The target is a surface-adhesin E family protein from Sphingomonas, or possibly one domain of it: MLLLAASPDAVGAWAPVGVTDSRLRVFVERSSVRVSGDRRTARVRIGSPGAIAGPIVLVYQDEEVDCRARTWRLAAYDARDADDRIVRQGKSAAAALPVVEGTIGEAVLSTVCTMAAGS

The starting binder is a 64-residue minibinder: MFKNAKELAKEVQNAMRAGNPEVFDELHEIFKEVLKAKEKKDQKAFEKLAKKFVKLGKKYGFLA

This is the structural model for those sequences.
């Protein structure tokens, strides 16, 4: 019987990153981290006890980072309501952006770039 | 308003992560232009971009 690994968020499935100035909690899914040289991809969860925008309380972002260049790119997202229903989703072709020092974006980069590759 | 282009870039990037995904592409373009204004020390471009960011934030409800 697997008891501890079966629970969502149990035993550190999500690495805590920090809290934004607007009180959004940010996590990285440990199993999602893929490494290719200086580049990594990871799934980021952004959540709030209150609404982020309209019915949205939770956003997942699939991100690509470059640990040497210190850039990030949004590849895809889904935004969910309080019932965990996807109310908006999409892919992004937007180019990578430099990470700004002293932001939650720097914390995400640091977390993703120091994590072990997921299984 | 914002003190300088560095602080505006910080706030725009924070909005991209905290914000409504509907505005992501607009914020992405604003961020790129803020970095250009910062590098060129272009005060007029900075002021225009700060106003554009504030207008966008009021429209989508992430600024007062």
């Amino acid at each position: 019987m697997l008891l501890l690994a079966a629970s969502p968020d149990a035993v550190g499935a999500w690495a805590p990153v920090g809290v934004t100035d607007s009180r959004l909690r940010v996590f990285v899914e440990r199993s999602s981290v893929r490494v290719s040289g200086d580049r990594r991809t990871a799934r980021v969860r952004i959540g709030s006890p209150g609404a982020i925008a309209g019915p949205i309380v939770l956003v997942y972002q699939d991100e690509e980072v470059d640990c040497r260049a210190r850039t990030w790119r949004l590849a895809a997202y889904d935004a969910r309501d309080a019932d965990d229903r996807i109310v908006r989703q999409g892919k992004s072709a937007a180019a990578a952006l430099p990470v700004v020092e002293g932001t939650i974006g720097e914390a995400v980069l640091s977390t993703v770039c120091t994590m072990a590759a997921g299984s | 308003m914002f003190k300088n282009a560095k602080e505006l870039a910080k706030e725009v990037q924070n909005a991209m992560r905290a914000g409504n995904p509907e505005v992501f592409d607009e914020l992405h373009e604003i961020f790129k232009e803020v970095l250009k204004a910062k590098e060129k020390k272009d005060q007029k471009a900075f002021e225009k971009l700060a106003k554009k960011f504030v207008k966008l934030g009021k429209k989508y409800g992430f600024l007062a």

The site spans several target strands and their neighboring loops. Trp72, Leu74 and Tyr77 offer a largely hydrophobic surface, with polar Gln61 and Glu63 nearby and Arg88 toward one edge. A loop running from Ala94 to Thr103 exposes both nonpolar side chains and backbone groups. The binder meets this site with its first two helices and the short loop between them.

None of these binders has been made or tested, so every structure and binding effect here is a prediction. Each candidate is built from, and compared with, the best design so far, called the reference.

## Candidate 1: M16F and F24Y

For the M16F/F24Y variant, predicted affinity rises relative to the starting binder. In helix 1, Phe16 keeps methionine's packing against the target's Trp72 and Leu97, and its backbone gains a hydrogen bond to Gln61. In helix 2, Tyr24 stays on the target's Leu74, trades Trp72 for Tyr77 and also hydrogen-bonds to Gln61. Elsewhere, binder Gln13 reaches Trp72 and binder Asn14 bonds to the backbone of Ile104.

Aromatic rings plausibly suit this hydrophobic surface, though the replacements arrive together and neither can claim the gain alone. Both are carried into the new reference.

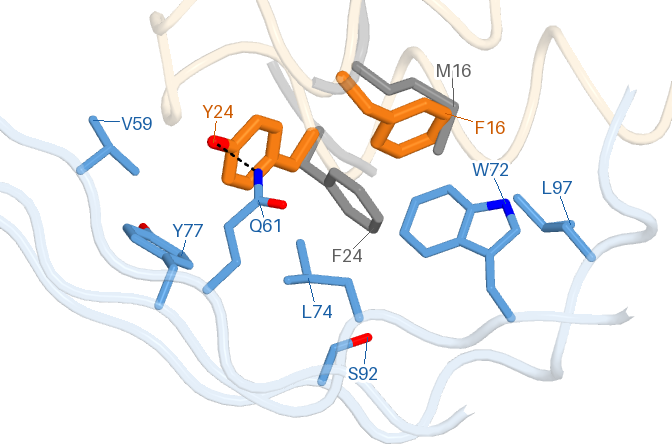
M16F and F24Y near target Gln61, Trp72, Leu74, Tyr77 and Leu97, with old side chains gray, new ones orange and target residues blue. Only one of the repeated predictions is pictured each time, with dashes for its possible hydrogen bonds; the text goes by what most predictions agree on, which may be fewer bonds.

## Candidate 2: F16Y

With F16Y, predicted binding is diminished. The binder's ring still meets the target's Trp72, but the Leu97 contact and the backbone bond to Gln61 disappear, as does binder Gln13's contact with Trp72. The added hydroxyl probably fits poorly in these nonpolar surroundings and shifts the ring. Phe16 stays.

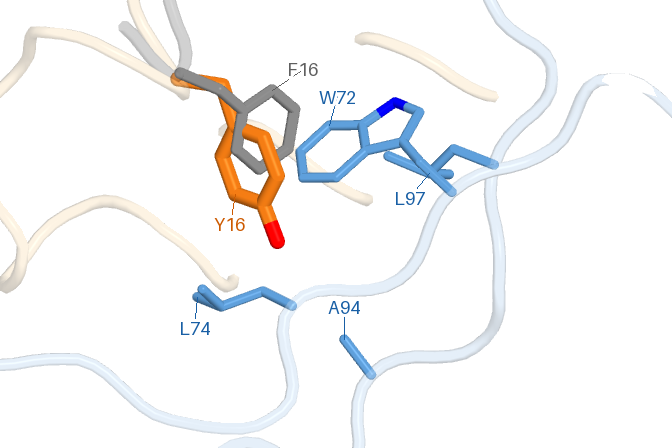
F16Y beside target Trp72, Leu74, Ala94 and Leu97.

## Candidate 3: K10L and G19N

K10L with G19N is predicted to be far worse. In the reference, helix 1 residue Lys10 rests on the target's Thr103, while loop residue Gly19 grazes target Leu24, Ile52 and their neighbors. The candidate cannot be placed reliably on the target, so there are no new contacts to interpret. Either replacement could be responsible, and both are dropped.

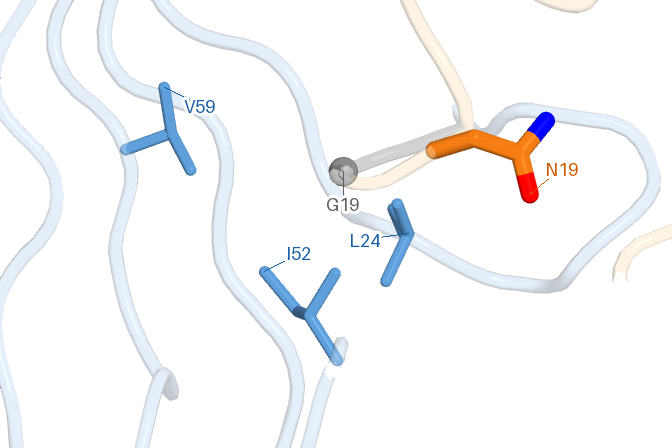
G19N near target Leu24, Ile52 and Val59.

## Candidate 4: F16L

F16L is expected to make a much poorer binder than the reference. Phe16 lies against the target's Trp72 and Leu97, whereas leucine yields no dependable model of the complex. Hydrophobicity alone seems insufficient: branched leucine may lack the reach and shape that this space requires. The reference is unchanged.

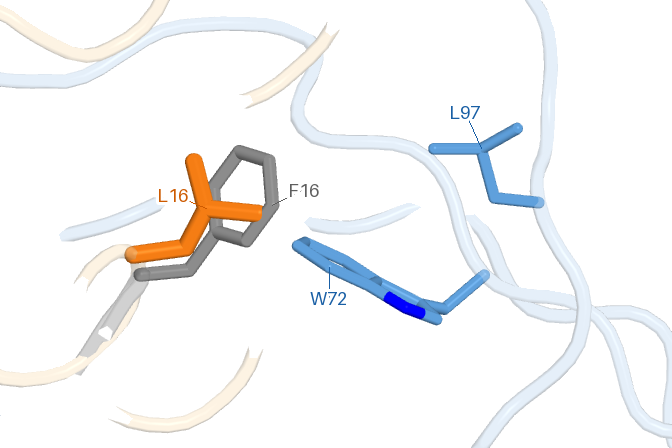
F16L beside target Trp72 and Leu97.

## Candidate 5: E22R

For the E22R variant, computed affinity falls. Glu22, in binder helix 2, has lain against the target's Arg88 since the start, when the two formed a salt bridge. Arginine retains the contact but brings two positive charges together, and repulsion is the likely cost. Glu22 is kept.

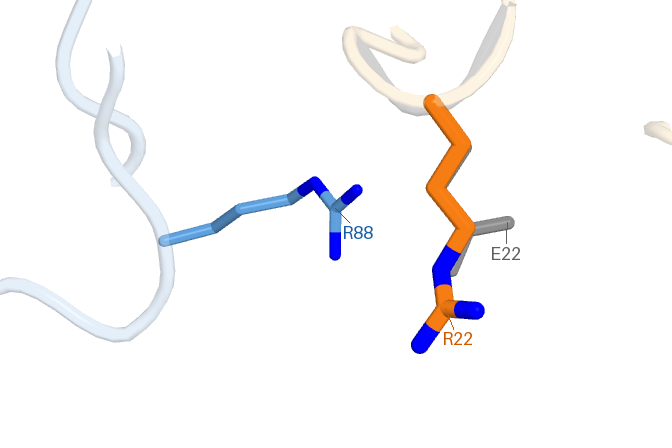
E22R next to target Arg88.

## Candidate 6: Q13Y

Q13Y leaves modelled binding greatly diminished. Gln13, in helix 1, fits against the target's Trp72, Val99 and Val100 and hydrogen-bonds to the backbone of Pro98 and Val100. With tyrosine, no convincing binding arrangement emerges. A bulky ring probably cannot reproduce the amide's bonds along this loop, and Gln13 stays.

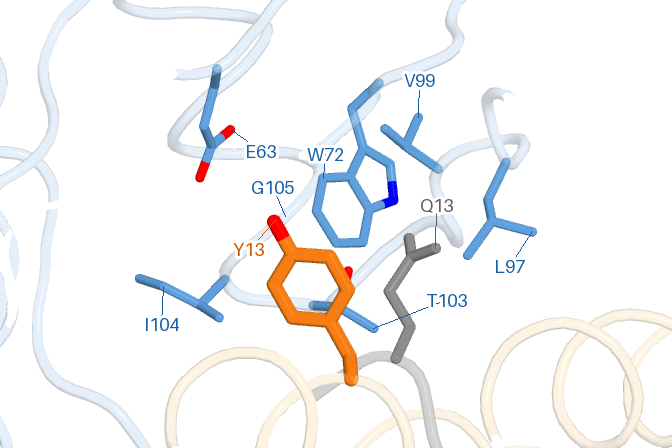
Q13Y among target Trp72, Leu97, Val99, Thr103 and Ile104.

## Candidate 7: A9G and G19R

For A9G with G19R, the prediction is far worse binding. Binder position 9, in helix 1, only brushes the target's Val100 before and after. Arg19 makes glancing contact with target Ser22, Leu24 and Ile52, and binder Pro21 loses its contact with Arg88.

These small shifts hardly explain so large a drop. Glycine may destabilize the helix, or arginine may strain the loop. Neither replacement is kept.

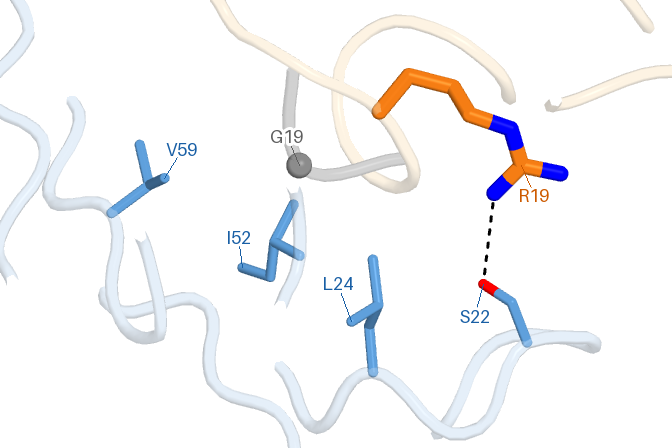
G19R near target Ser22, Leu24, Ile52 and Val59.

## Candidate 8: Q13R

Q13R in the binder is predicted to give much weaker binding than the reference. Glutamine's fit against the target loop gives way to an uncertain placement of the whole binder. Arginine can donate hydrogen bonds, but it is longer and charged, so the position appears to need a particular geometry as well as polarity. Gln13 remains.

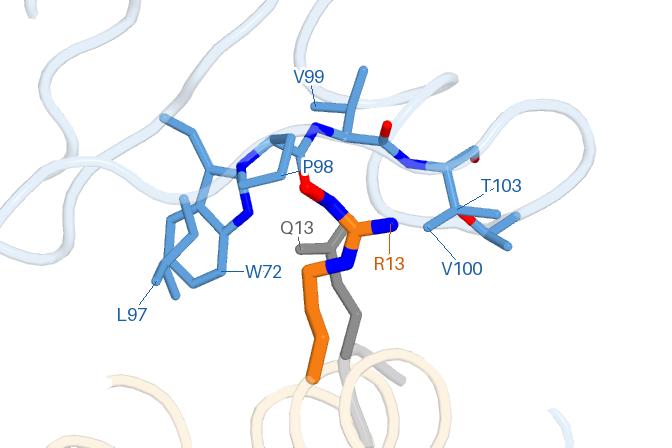
Q13R beside target Trp72, Pro98, Val99, Val100 and Thr103.

## Candidate 9: R17H

For the R17H variant, predicted affinity rises. Arg17, in helix 1, contacts the target's Ile46 and Ile104 and forms a salt bridge with Glu63. Histidine retains both isoleucine contacts and exchanges the salt bridge for hydrogen bonds to Gln61 and Glu63. Binder Gln13 also settles against Thr103.

A compact ring with polar nitrogens seems well matched to this mixed pocket, even at the price of a charge pair. This candidate becomes the reference.

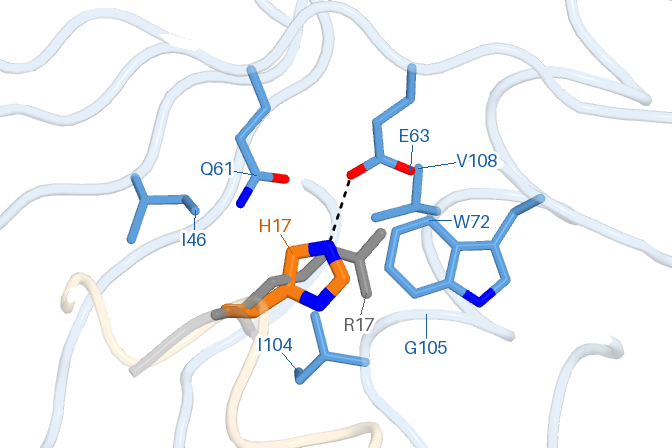
R17H among target Ile46, Gln61, Glu63, Trp72 and Ile104.

## Candidate 10: E22N and L35M

With E22N and L35M, predicted binding is preserved. In this reference, binder Glu22 touches the target's Arg88 without a salt bridge, and Asn22 adds a hydrogen bond to it. Farther along helix 2, Met35 only skims Pro98, where leucine packed. The effects may be small or may cancel, and the reference stands.

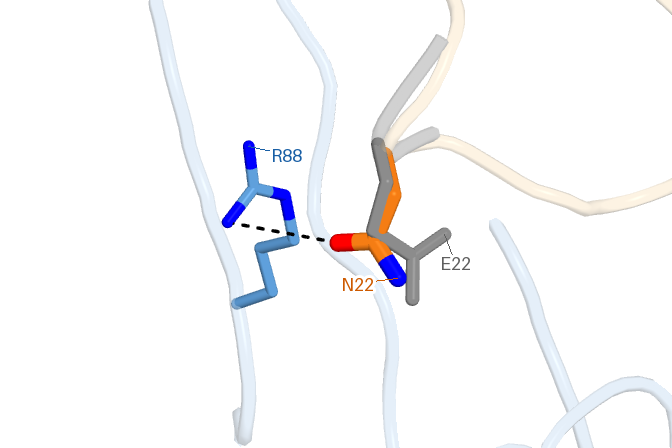
E22N next to target Arg88.

## Candidate 11: N14A and H28M

N14A with H28M comes out far worse in the prediction. Binder Asn14 lies on the target's Thr103 and bonds to the backbone of Ile104. His28, in helix 2, lies on Ala94 and Leu97 and bonds to the backbone of Ala95. Neither new side chain can make those bonds, which may explain why no reliable complex is found. Their separate costs are unknown, and both are discarded.

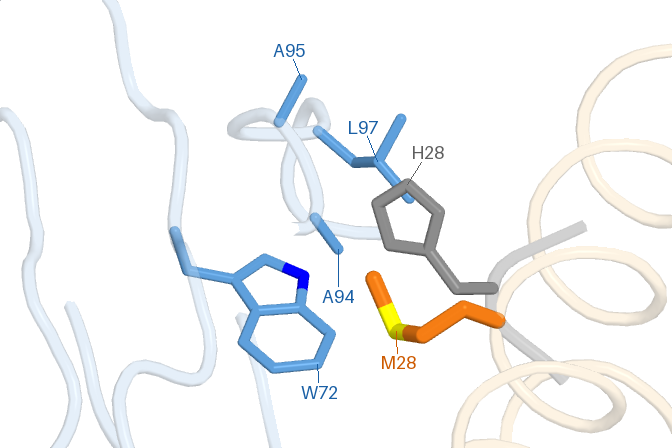
H28M near target Trp72, Ala94, Ala95 and Leu97.

## Candidate 12: Q13I and N14V

Q13I with N14V is expected to make a much poorer binder. Ile13 loses glutamine's hydrogen bonds to the target's Pro98, Val100 and Thr103, and only grazes Trp72, Ile104 and Gly105. Val14 gives up asparagine's bond to Ile104 and has no lasting target contact. Short, branched, nonpolar side chains apparently cannot hold this loop as the amides do. Both amides stay.

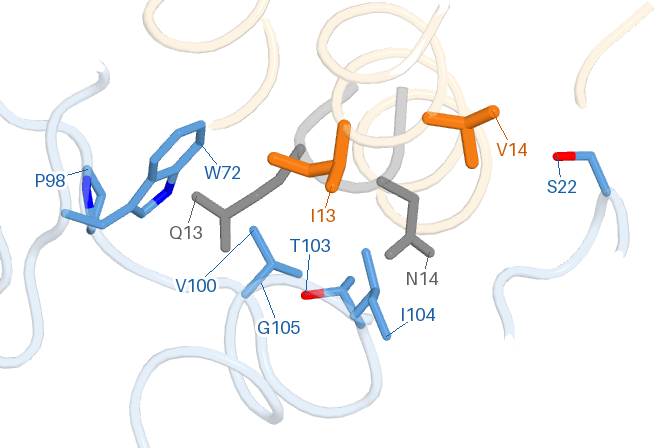
Q13I and N14V near target Trp72, Pro98, Val100, Thr103 and Ile104.

## Candidate 13: L35F

For the L35F variant, modelled affinity falls. Both side chains rest on the target's Pro98, but with phenylalanine, binder Gln13 loses its bond to the Pro98 backbone. The larger ring may nudge the loop out of position, weakening a contact made by the other helix. Leu35 is retained.

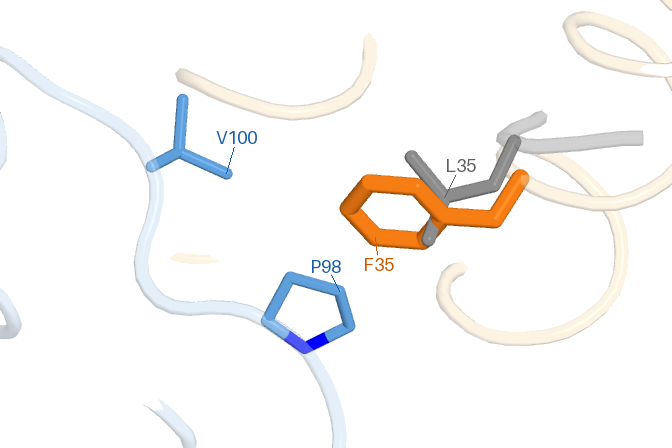
L35F beside target Pro98 and Val100.

## Candidate 14: A18W and G19Y

A18W with G19Y diminishes predicted binding. The original small residues, where helix 1 turns into the loop, scarcely reach the target. Trp18 now packs against target Ser22 and Leu24, and Tyr19 against Leu24, Ile52 and Ile56, while neighboring binder residues also gain contacts.

The added contacts do not explain the loss, although strain in the turn is possible. Neither replacement is carried forward.

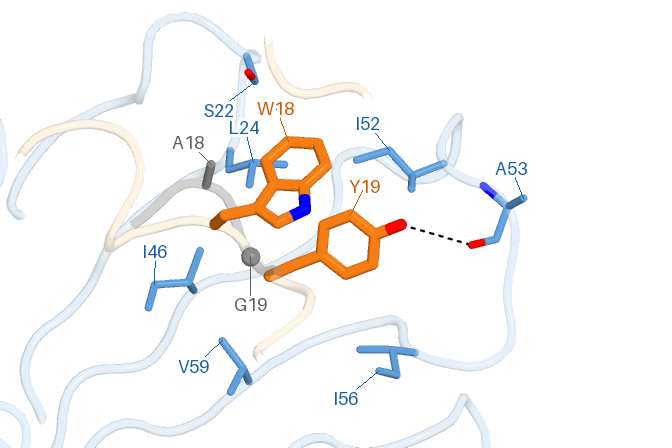
A18W and G19Y near target Ser22, Leu24, Ile52 and Ile56.

## Candidate 15: E22A and Y24F

For E22A with Y24F, the prediction shows little difference. Binder Ala22 still touches the target's Arg88. Phe24 remains on Leu74 and Tyr77 without the bond to Gln61, and binder His17 gains packing against Glu63 and Trp72. Neither the acid nor the hydroxyl looks essential here, which hints that Phe16 mattered more in candidate 1. The reference keeps Glu22 and Tyr24.

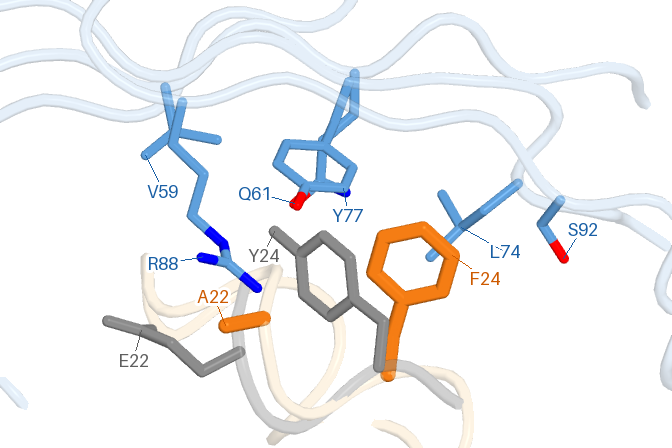
E22A and Y24F near target Gln61, Leu74, Tyr77 and Arg88.

## Candidate 16: N20P

N20P is predicted to make a better binder than the reference. Asn20, in the connecting loop, only brushes the target's Ala53. Proline packs against it, and adjacent binder Pro21 gains a contact with Ala79. Proline restricts backbone motion, so it may hold the turn in a shape that suits the target. N20P joins the reference.

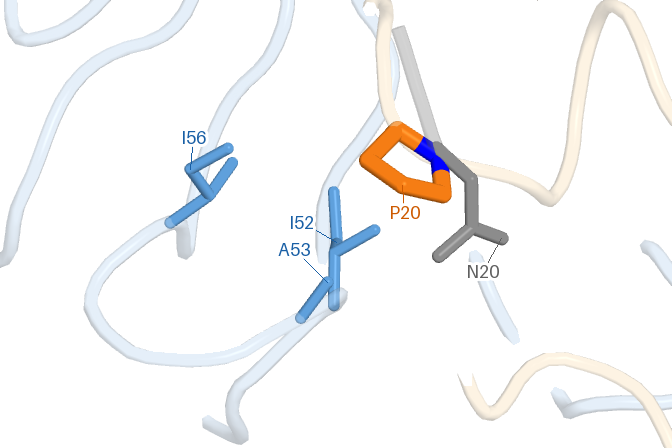
N20P beside target Ile52, Ala53 and Ile56.

## Candidate 17: V54I

For the V54I variant, predicted affinity stays about level. Position 54 is in binder helix 3, and neither side chain has a persistent target contact. An extra carbon away from the interface seems to matter little, so Val54 stays.

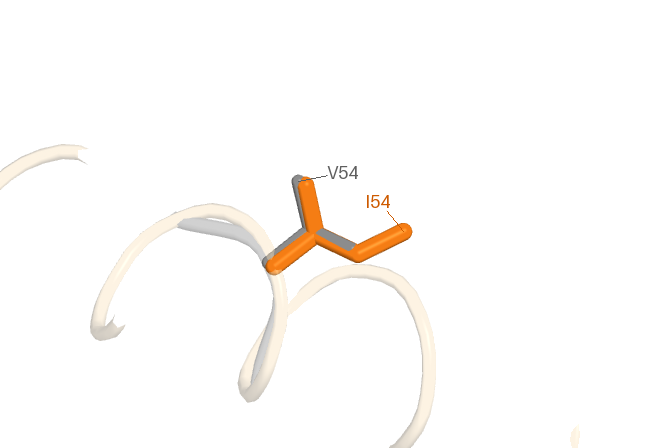
V54I, with no target residue close enough to be drawn.

## Candidate 18: K48R

With K48R, computed binding is preserved. This helix 3 position makes no regular contact with the target as either lysine or arginine, and its positive charge is conserved. The reference keeps Lys48.

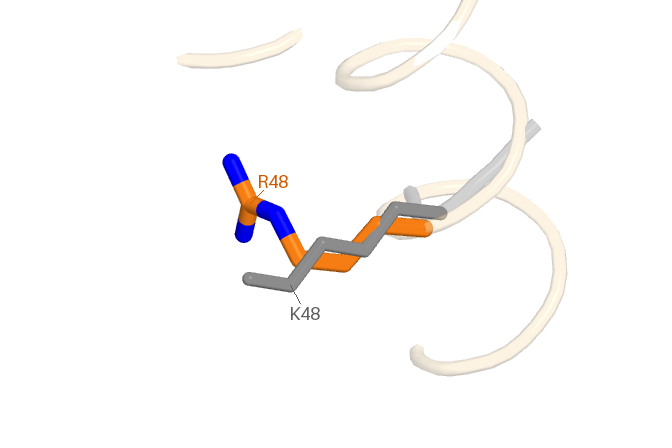
K48R, with no target residue near enough to show.

## What the target favors

The best design overall is candidate 16, carrying M16F, R17H, N20P and F24Y: MFKNAKELAKEVQNAFHAGPPEVYDELHEIFKEVLKAKEKKDQKAFEKLAKKFVKLGKKYGFLA

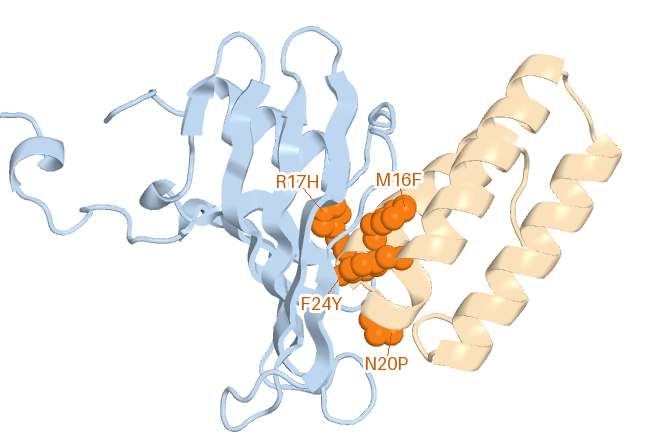
The whole final complex, with the target pale blue, the binder pale orange and side chains that differ from the start as orange spheres.

This design is predicted to bind far better than the starting binder, with a confidently modelled interface.

At the center, the predictions favor phenylalanine over tyrosine or leucine at binder position 16, against the target's Trp72 and Leu97. Histidine suits position 17, where it meets Gln61 and Glu63. Position 24 appears to accept either tyrosine or phenylalanine over Leu74 and Tyr77.

Along the target's long loop, the predictions favor side chains that hydrogen-bond to its backbone. The evidence is clearest for binder Gln13, while Asn14 and His28 were changed only in pairs. Binder Phe31 and Leu35 supply nonpolar packing there, with leucine preferred to phenylalanine at 35.

In the binder's turn, the predictions favor proline at 20. Keeping Gly19 is prudent, since every candidate that replaces it fares worse, though always with a second replacement. Position 22 seems tolerant of neutral residues, but a positive charge facing the target's Arg88 is best avoided, as is trading the amide of Gln13 for a bulky, charged or nonpolar side chain.